Learning from single edits: a minibinder against an antibiotic biosynthesis monooxygenase

The target is an antibiotic biosynthesis monooxygenase from Tritonibacter litoralis; the sequence shown may be one domain of it. The binder is a minibinder of 80 residues. Every structure and every outcome here is computed, not measured, and any of them could be mistaken.

Target sequence: MELKTTKDILLMTKTHIVAVTFKPKSEHLTAFAEAMQSVKSELPLVDGCTGVRVMTHHDDPAVFMLIEDWESADKHATHINNLVASGAWAGLENMLAEQPTSVILAHL

Starting design: MSKKKELTEEQKARFEEVMAKITEEIDKLEAEGLSDKKAYRELRLQRLQLKFNQAGESDNPEKILARMEKWIEEYKKASQ

Backbone model:
């Protein structure tokens, strides 16, 4: 495919970016933090994931935020479906004080 | 009232054993220089999923353990 306009180029540079916030229960904080260290190295191995940044809130280390880069919404959805089917999503939710929140972002 | 039980010590040991078996297979592929294989990625991702199931004290640990214990044994047989 060949891009011919500035608008086409800008639209083609958009990726599927997911910003997720997790707030673990205090009794799971250590285990959750260890799991997030593993996500940092392992998530880029998932088909369609091109990167991840794993961070905590500057002033509250019990608040985690991930910025995930995906080739497409379908690849991200497949990943989530695999987490659900394996039980891993339920395991993740069991560590959380609140439902995770997420937004889909685009490059400016 | 919580509907979820803590993992038993036996269940915790089984999670650790399955993850250790997966780590052994990962180590074999690394030692052979095969870390860019699809199988290597799958082993690492399965181990990560088990880590979530153990850490979160899965709602149905027996089902997950049985499936993964079978999965790693089948993987080992197929990889020989």
């Amino acid at each position: 495919m060949e891009l011919k306009t500035t608008k086409d180029i800008l639209l083609m540079t958009k990726t599927h970016i997911v910003a997720v916030t997790f707030k673990p229960k205090s009794e799971h904080l250590t285990a959750f933090a260890e799991a997030m260290q593993s996500v940092k190295s392992e998530l880029p191995l998932v088909d369609g994931c091109t990167g991840v940044r794993v961070m905590t809130h500057h002033d509250d280390p019990a608040v985690f935020m991930l910025i995930e880069d995906w080739e497409s919404a379908d690849k991200h959805a497949t990943h989530i479906n695999n987490l659900v089917a394996s039980g891993a999503w339920a395991g993740l939710e069991n560590m959380l004080a609140e439902q995770p929140t997420s937004v889909i972002l685009a490059h400016l | 009232m919580s509907k979820k039980k803590e993992l038993t010590e036996e269940q915790k040991a089984r999670f650790e054993e399955v993850m250790a078996k997966i780590t052994e297979e990962i180590d074999k592929l690394e030692a052979e220089g095969l870390s860019d294989k699809k199988a290597y990625r799958e082993l690492r991702l399965q181990r990560l999923q088990l880590k979530f199931n153990q850490a979160g004290e899965s709602d149905n640990p027996e089902k997950i353990l049985a499936r993964m214990e079978k999965w790693i044994e089948e993987y080992k047989k197929a990889s020989q």

The starting design lies mainly along its second helix, which faces a largely helical patch of the target. At one end of that helix, the binder's Arg44 and Arg47 form salt bridges with target Glu42, and the binder's Leu45 and Leu48 lie nearby against target Leu45, Val46, Ser38 and Val39. In the middle, the binder's Phe52 rests on target Ala35, Met36, Val39 and Ala88. Toward the other end, the binder's Gln49 and Asn53 hydrogen-bond around target Ser86, joined by Arg67 from the third helix. The loop after helix 2 begins at the binder's Gly56, next to target Asn94.

Each trial edits the best design so far. An edit is carried forward only if its predicted binding is better.

Trial 1. The p.Gly56Glu change is predicted to hurt binding badly, so the best design so far stays as it is. Gly56 opens the loop after helix 2, and its backbone hydrogen-bonds to target Asn94. With glutamate there, the model finds no settled position for the new side chain. A likely reason is size: glycine has no side chain, and glutamate brings a long, charged one into a place that had none.

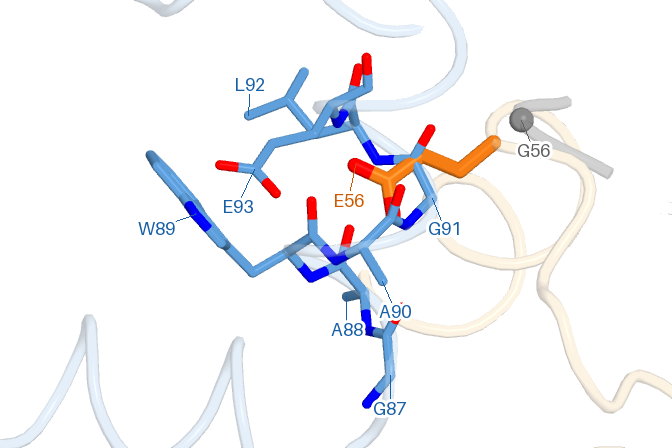
Close-up of p.Gly56Glu, with the old residue in gray, the new side chain in orange and target residues Gly87 to Glu93 in blue. Only one of the repeated predictions is pictured each time, with dashes for its possible hydrogen bonds; only those that persist from model to model count as bonds in the text.

Trial 2. The p.Asn53Gln variant shows reduced predicted binding to the target, a plain loss, and is not kept. Asn53 sits late in helix 2, where its side chain hydrogen-bonds to the backbone of target Ser86 and rests on target Gly87. Glutamine keeps both contacts and adds target Ala88, but the binder's neighboring Gln49 loses its packing on target Ser86. Glutamine carries the same amide on a longer side chain, so the extra length may be what disturbs this spot.

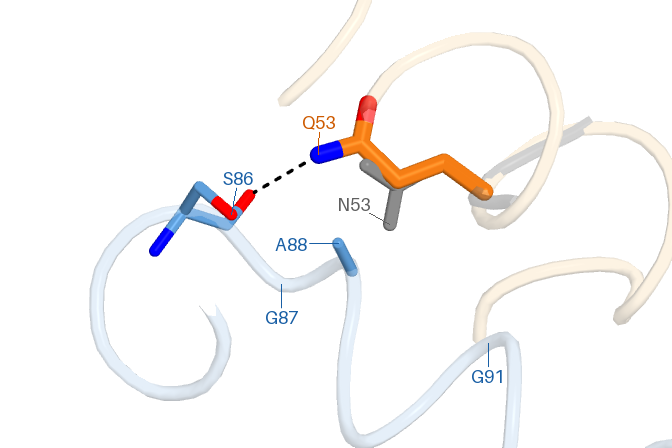
Close-up of p.Asn53Gln beside target residues Ser86, Gly87, Ala88 and Gly91.

Trial 3. Summary for p.Asn53Tyr: a large predicted setback, and the best design so far is unchanged. The same asparagine, with its hydrogen bond to the backbone of target Ser86, gives way to a bulky aromatic ring. The model cannot place the tyrosine reliably, so no replacement contacts can be read. The ring is probably too large for a site that held a small amide.

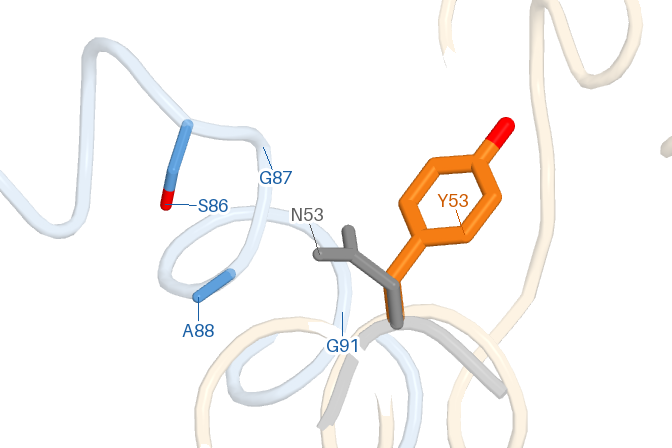
Close-up of p.Asn53Tyr beside target residues Ser86, Gly87, Ala88 and Gly91.

Trial 4. Let's talk about p.Ile64Tyr. It is expected to hurt binding to the target by a wide margin, and it is dropped. Ile64 is on helix 3 and makes only slight contact with target Ser86 and Gly87. The tyrosine has no dependable position in the model. Since the isoleucine contributes little direct contact, the drop more likely reflects the difficulty of fitting a larger side chain than the loss of what was there.

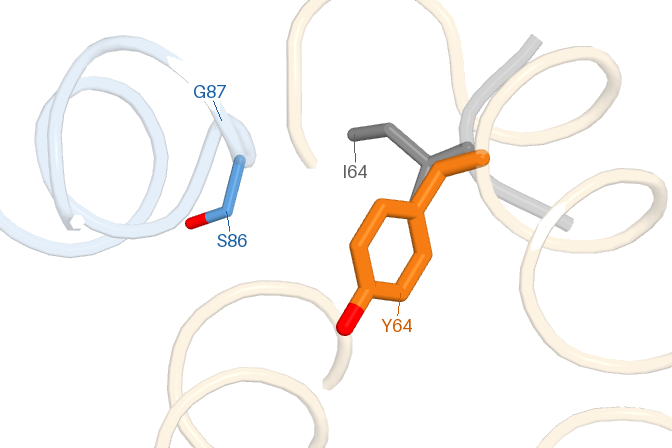
Close-up of p.Ile64Tyr beside target residues Ser86 and Gly87.

Trial 5. It is the p.Asn53Thr variant whose binding is assessed here, and that binding is predicted to be weaker than that of the best design so far, which stands. The loss is plain rather than large. Threonine is not a bulky residue, so crowding is a poor explanation this time. It does lack asparagine's amide, which made the hydrogen bond to the backbone of target Ser86, and that may be the cost. The threonine's own position is left uncertain.

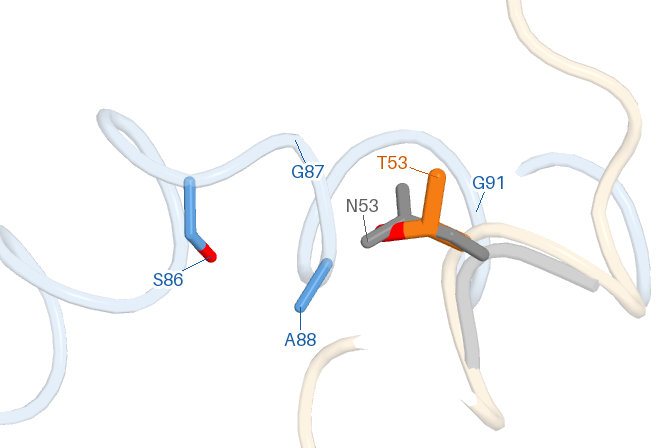
Close-up of p.Asn53Thr beside target residues Ser86, Gly87, Ala88 and Gly91.

Trial 6. Here the binder carries p.Ala55Ser, which is predicted to match the best design so far in binding the target; with no gain, it is not carried forward. Ala55 is near the end of helix 2, resting on target Met95, with a backbone hydrogen bond to target His28. Serine keeps the Met95 contact but the hydrogen bond is no longer seen, and the binder's Lys51 loses its packing on target Ser38. The two side chains are close in size, which may be why so little changes overall.

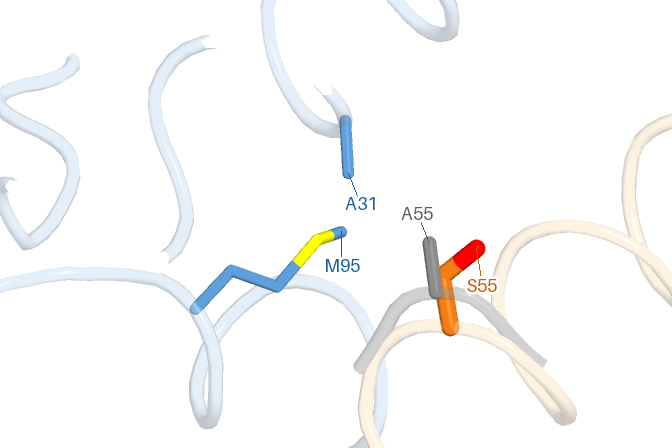
Close-up of p.Ala55Ser beside target residues Ala31 and Met95.

Trial 7. The p.Ile64Phe change is predicted to hurt binding severely, and the design reverts to isoleucine. This is the helix 3 position with slight contact to target Ser86 and Gly87. Phenylalanine, like tyrosine before it, gets no trustworthy placement. It lacks tyrosine's hydroxyl, so polarity alone is unlikely to be the problem; aromatic bulk is the feature the two share.

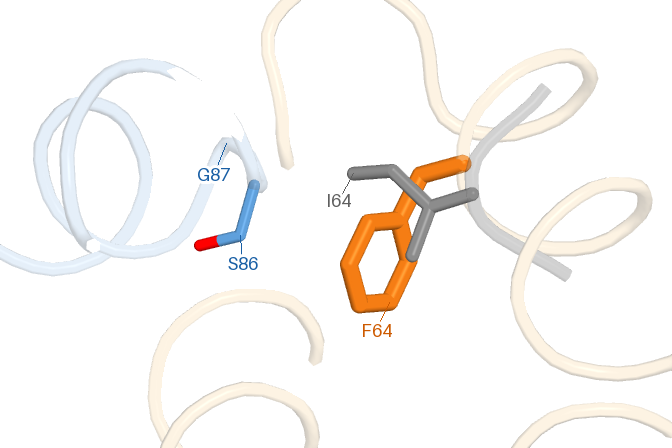
Close-up of p.Ile64Phe beside target residues Ser86 and Gly87.

Trial 8. The p.Arg67Tyr variant shows much reduced predicted binding to the target, and the arginine is retained. Arg67, on helix 3, packs on target Ser86 and uses its side chain to hydrogen-bond to that residue's backbone. The tyrosine's position is unresolved, so neither contact can be counted on. The edit trades a long, positively charged side chain for an uncharged ring, which is probably a poor substitute here.

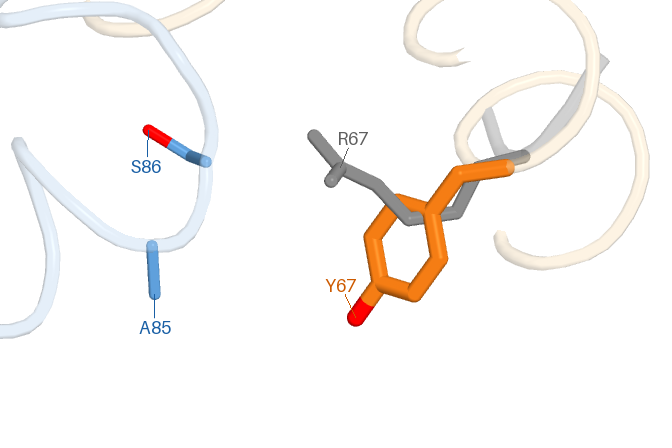
Close-up of p.Arg67Tyr beside target residues Ala85 and Ser86.

Trial 9. Summary for p.Asn53Phe: another large setback by prediction, and Asn53 remains. Phenylalanine is bulky and has no polar group with which to replace the asparagine's hydrogen bond to the backbone of target Ser86. Its placement is also unclear. Either its size or its lack of polarity could account for the drop.

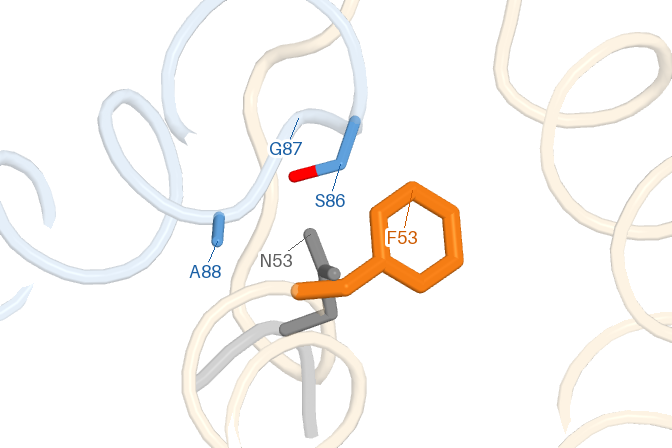
Close-up of p.Asn53Phe beside target residues Ser86, Gly87 and Ala88.

Trial 10. Let's talk about p.Phe52Trp. It is expected to hurt binding to the target greatly, so Phe52 is kept. This residue lies mid-helix 2, against target Ala35, Met36, Val39 and Ala88. Tryptophan is also aromatic and largely nonpolar, but the model cannot settle where it goes. The simplest inference is that the larger ring system does not fit.

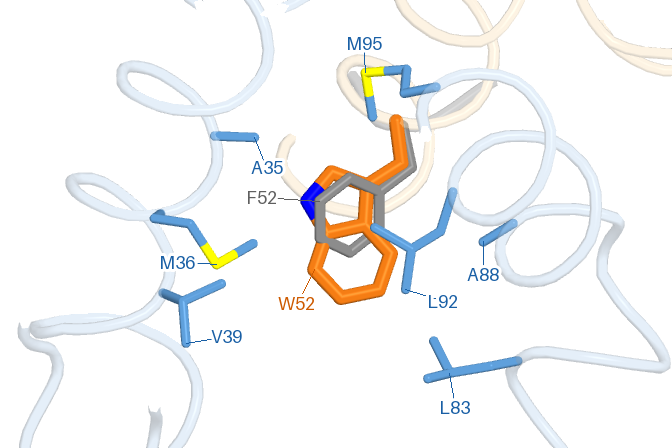
Close-up of p.Phe52Trp beside target residues Ala35, Met36, Val39, Leu83, Ala88, Leu92 and Met95.

Trial 11. It is the p.Phe52Ile variant whose binding is assessed here, and that binding is predicted to be stronger than that of the best design so far. The gain is plain, and Ile52 is carried forward. Isoleucine keeps the contact with target Ala88, gives up Ala35, Met36 and Val39, and picks up Gly91 and Leu92. The binder's Lys51 also loses its packing on target Ala35 and Ser38. A smaller nonpolar side chain may simply suit this surface better than a large ring.

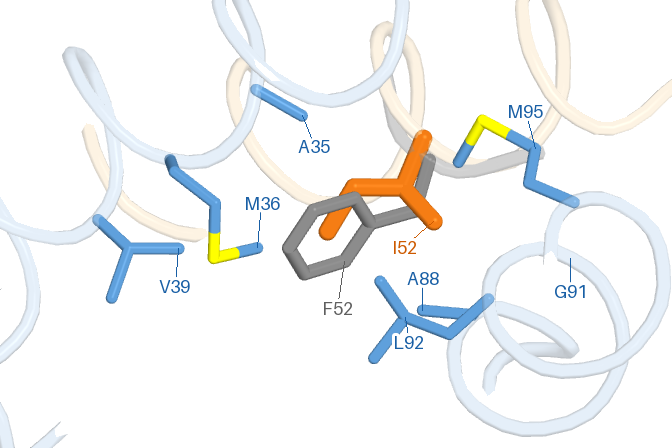
Close-up of p.Phe52Ile beside target residues Ala35, Met36, Val39, Ala88, Gly91, Leu92 and Met95.

Trial 12. Here the binder carries p.Lys51Arg, which is predicted to fall below the best design so far, and Lys51 stays. Lysine, on helix 2, packs on target Glu34 and hydrogen-bonds to target Ser38. Arginine keeps the Ser38 bond, loses Glu34 and gains a salt bridge with target Glu42, while the binder's Arg67 regains packing on target Ser86. On paper that looks like a fair trade, and the positive charge is preserved, so the contacts do not explain the loss.

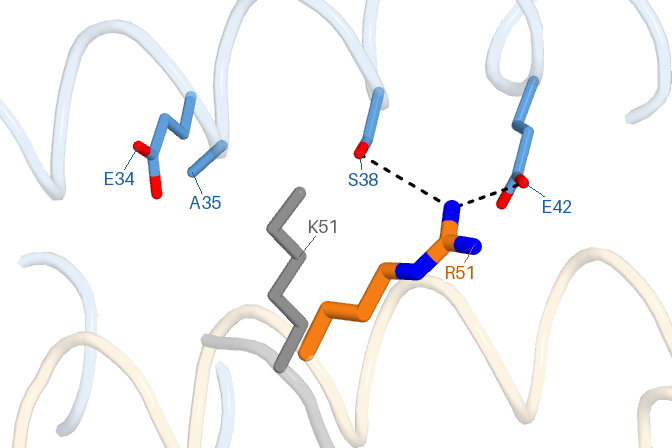
Close-up of p.Lys51Arg beside target residues Glu34, Ala35, Ser38 and Glu42.

Trial 13. The p.Leu45Val change is predicted to help binding, a plain gain, and Val45 joins Ile52 in the best design so far. The binder's Leu45, on helix 2, packs on target Glu42 and Val46. Valine keeps Val46 and exchanges Glu42 for the target's own Leu45. That places a nonpolar side chain against two nonpolar neighbors, a plausible source of the gain. Elsewhere, the binder's Arg67 packs on target Ser86 again, and Lys51 loses target Glu34.

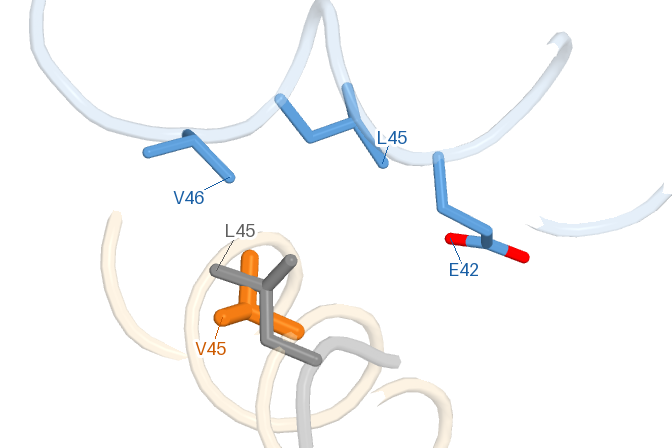
Close-up of p.Leu45Val beside target residues Glu42, Leu45 and Val46.

Trial 14. The p.Gln49Val variant shows far weaker predicted binding to the target and is set aside. Gln49 sits on helix 2 against target Ser86 and Ala88. Valine holds on to Ala88 but loses Ser86. Valine is shorter and has nothing polar to offer a serine, which is the likeliest reason for the drop.

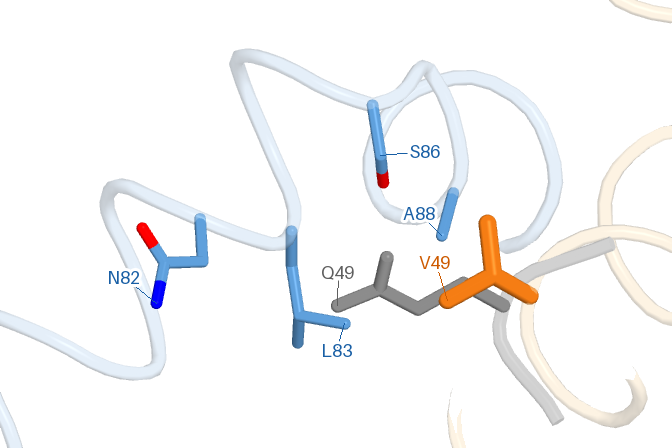
Close-up of p.Gln49Val beside target residues Asn82, Leu83, Ser86 and Ala88.

Trial 15. Summary for p.Glu57Lys: a large setback in the predictions, and Glu57 is restored. This loop residue has only a faint contact with target Asn94, and the lysine has much the same. The changes lie elsewhere: the binder's Asp59 loses its hydrogen bond to target Asn94, and Lys51 swaps its bond to target Ser38 for a salt bridge with target Glu42. The edit reverses a charge, which may upset the loop, but the contacts do not settle the matter.

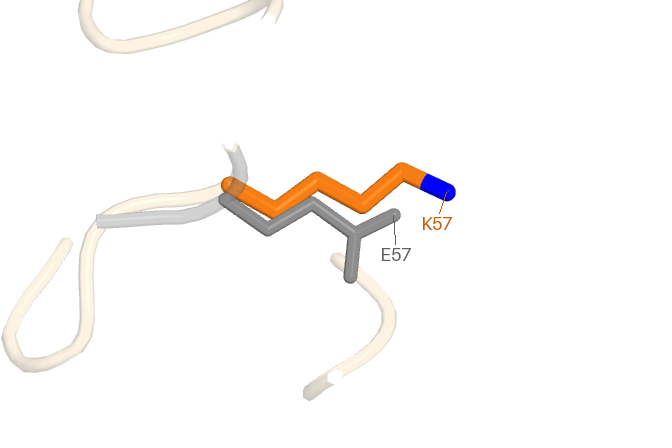
Close-up of p.Glu57Lys, where no target residue is close enough to be drawn.

Trial 16. Let's talk about p.Leu48Met and p.Ala55Val, made together. The pair is expected to help binding to the target by a wide margin, and both edits are carried forward. On helix 2, Leu48 packs on target Ser38, Val39 and Glu42; Met48 keeps the last two and trades Ser38 for Leu43. Ala55 touches target Met95, while Val55 packs instead on Ala31, Glu34 and Ala35. Around them, the binder's Tyr40 reaches target Leu45, Arg44 hydrogen-bonds to the backbone of target Ser41, and Lys51 packs on target Ser38 but loses its hydrogen bond there. Gln49 loses target Ala88, and Ile52 loses Gly91. Added nonpolar contact may contribute, but nothing here separates one edit's share from the other's.

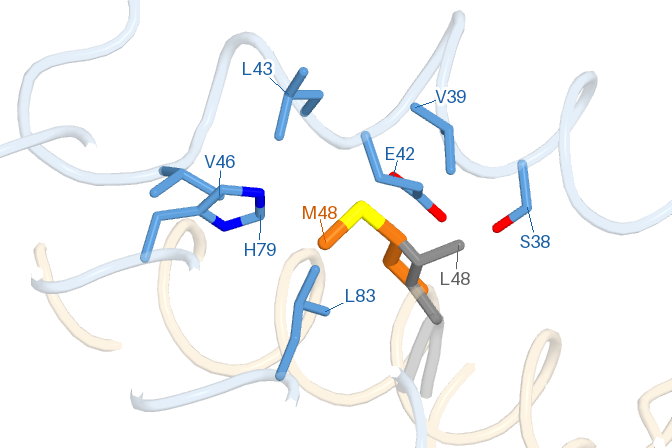
Close-up of p.Leu48Met, from the paired trial, beside target residues Ser38, Val39, Glu42, Leu43, Val46, His79 and Leu83.

Trial 17. It is the p.Ser58Phe variant whose binding is assessed here, and that binding is predicted to be much weaker than that of the best design so far, which is kept. Ser58 is a loop residue that only grazes target Gly91, and the phenylalanine makes no lasting contact at all. Meanwhile the binder's Tyr40, Asn53 and Glu57 lose packing on target Leu45, Ala88 and Met95, though Lys51 gains a salt bridge with target Glu34. A large nonpolar ring with no partner on the target is probably a burden.

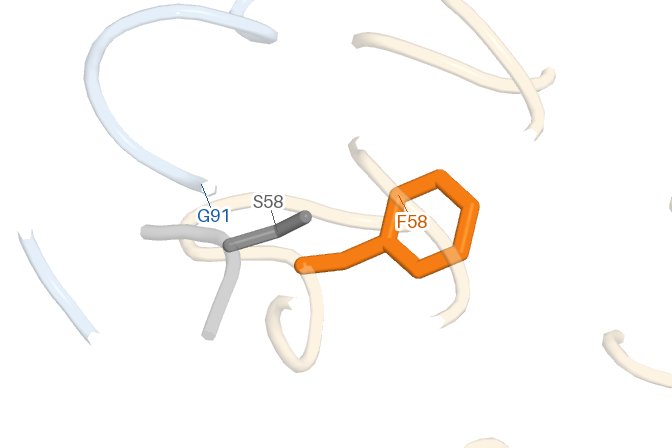
Close-up of p.Ser58Phe beside target residue Gly91.

Trial 18. Here the binder carries p.Gly56Met, which is predicted to fall far short of the best design so far, so Gly56 remains. The glycine lightly touches target Gly91 and Met95, and the model gives the methionine no firm position. Methionine is uncharged, unlike the glutamate tried here earlier, so charge alone cannot explain both losses; added bulk can.

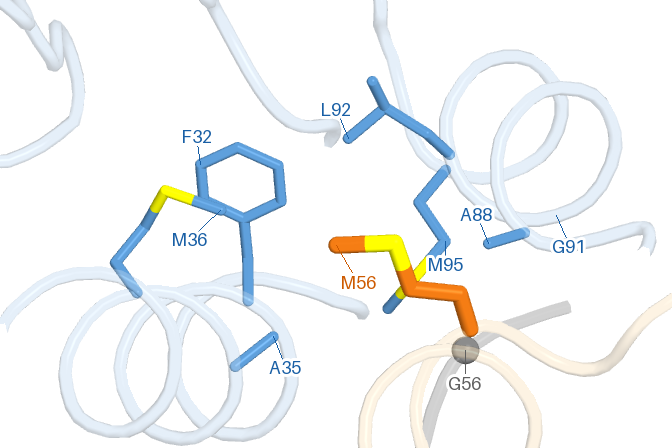
Close-up of p.Gly56Met beside target residues Phe32, Ala35, Met36, Ala88, Gly91, Leu92 and Met95.

The best design overall therefore carries p.Leu45Val, p.Leu48Met, p.Phe52Ile and p.Ala55Val, and its predicted binding is far better than that of the starting design.

Final design: MSKKKELTEEQKARFEEVMAKITEEIDKLEAEGLSDKKAYRELRVQRMQLKINQVGESDNPEKILARMEKWIEEYKKASQ

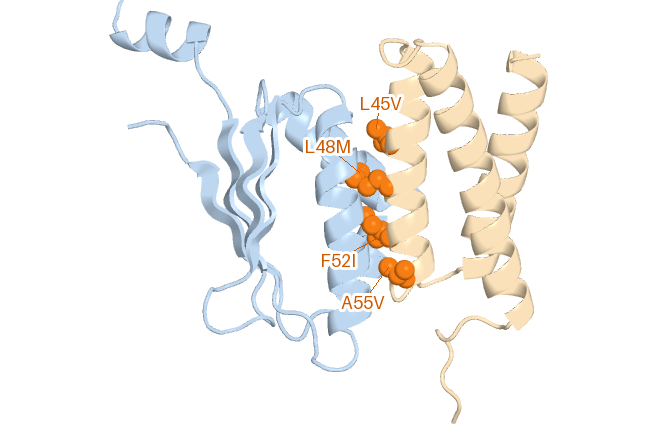
The whole final complex, with the target in pale blue, the binder in pale orange and the side chains that differ from the start as orange spheres.

What does this target want from a binder? The predictions favor a second helix with modest, nonpolar side chains along its contact face. At position 52, isoleucine is preferred to phenylalanine, and tryptophan fares badly. Valine at 45 suits target Leu45 and Val46. Methionine at 48 and valine at 55 look favorable as a pair, though their separate effects are unknown; serine at 55 made no real difference.

Around target Ser86, the predictions favor polar side chains: asparagine at 53, glutamine at 49 and arginine at 67. Asparagine outdid a longer amide, a small hydroxyl residue and two aromatic rings, so both its size and its amide seem to matter. Near target Glu42, the binder's Arg44 and Arg47 supply matching positive charge, although neither was varied. Lysine is preferred to arginine at 51, for reasons that remain unclear.

The loop after helix 2 calls for restraint. The predictions favor keeping glycine at 56, glutamate at 57 and serine at 58, and avoiding bulk at 56 and 58 or a reversed charge at 57. Aromatic rings are also best avoided at 64 on helix 3. The broader lesson is to match size first, then polarity, and to remember that a new contact does not guarantee a better binder.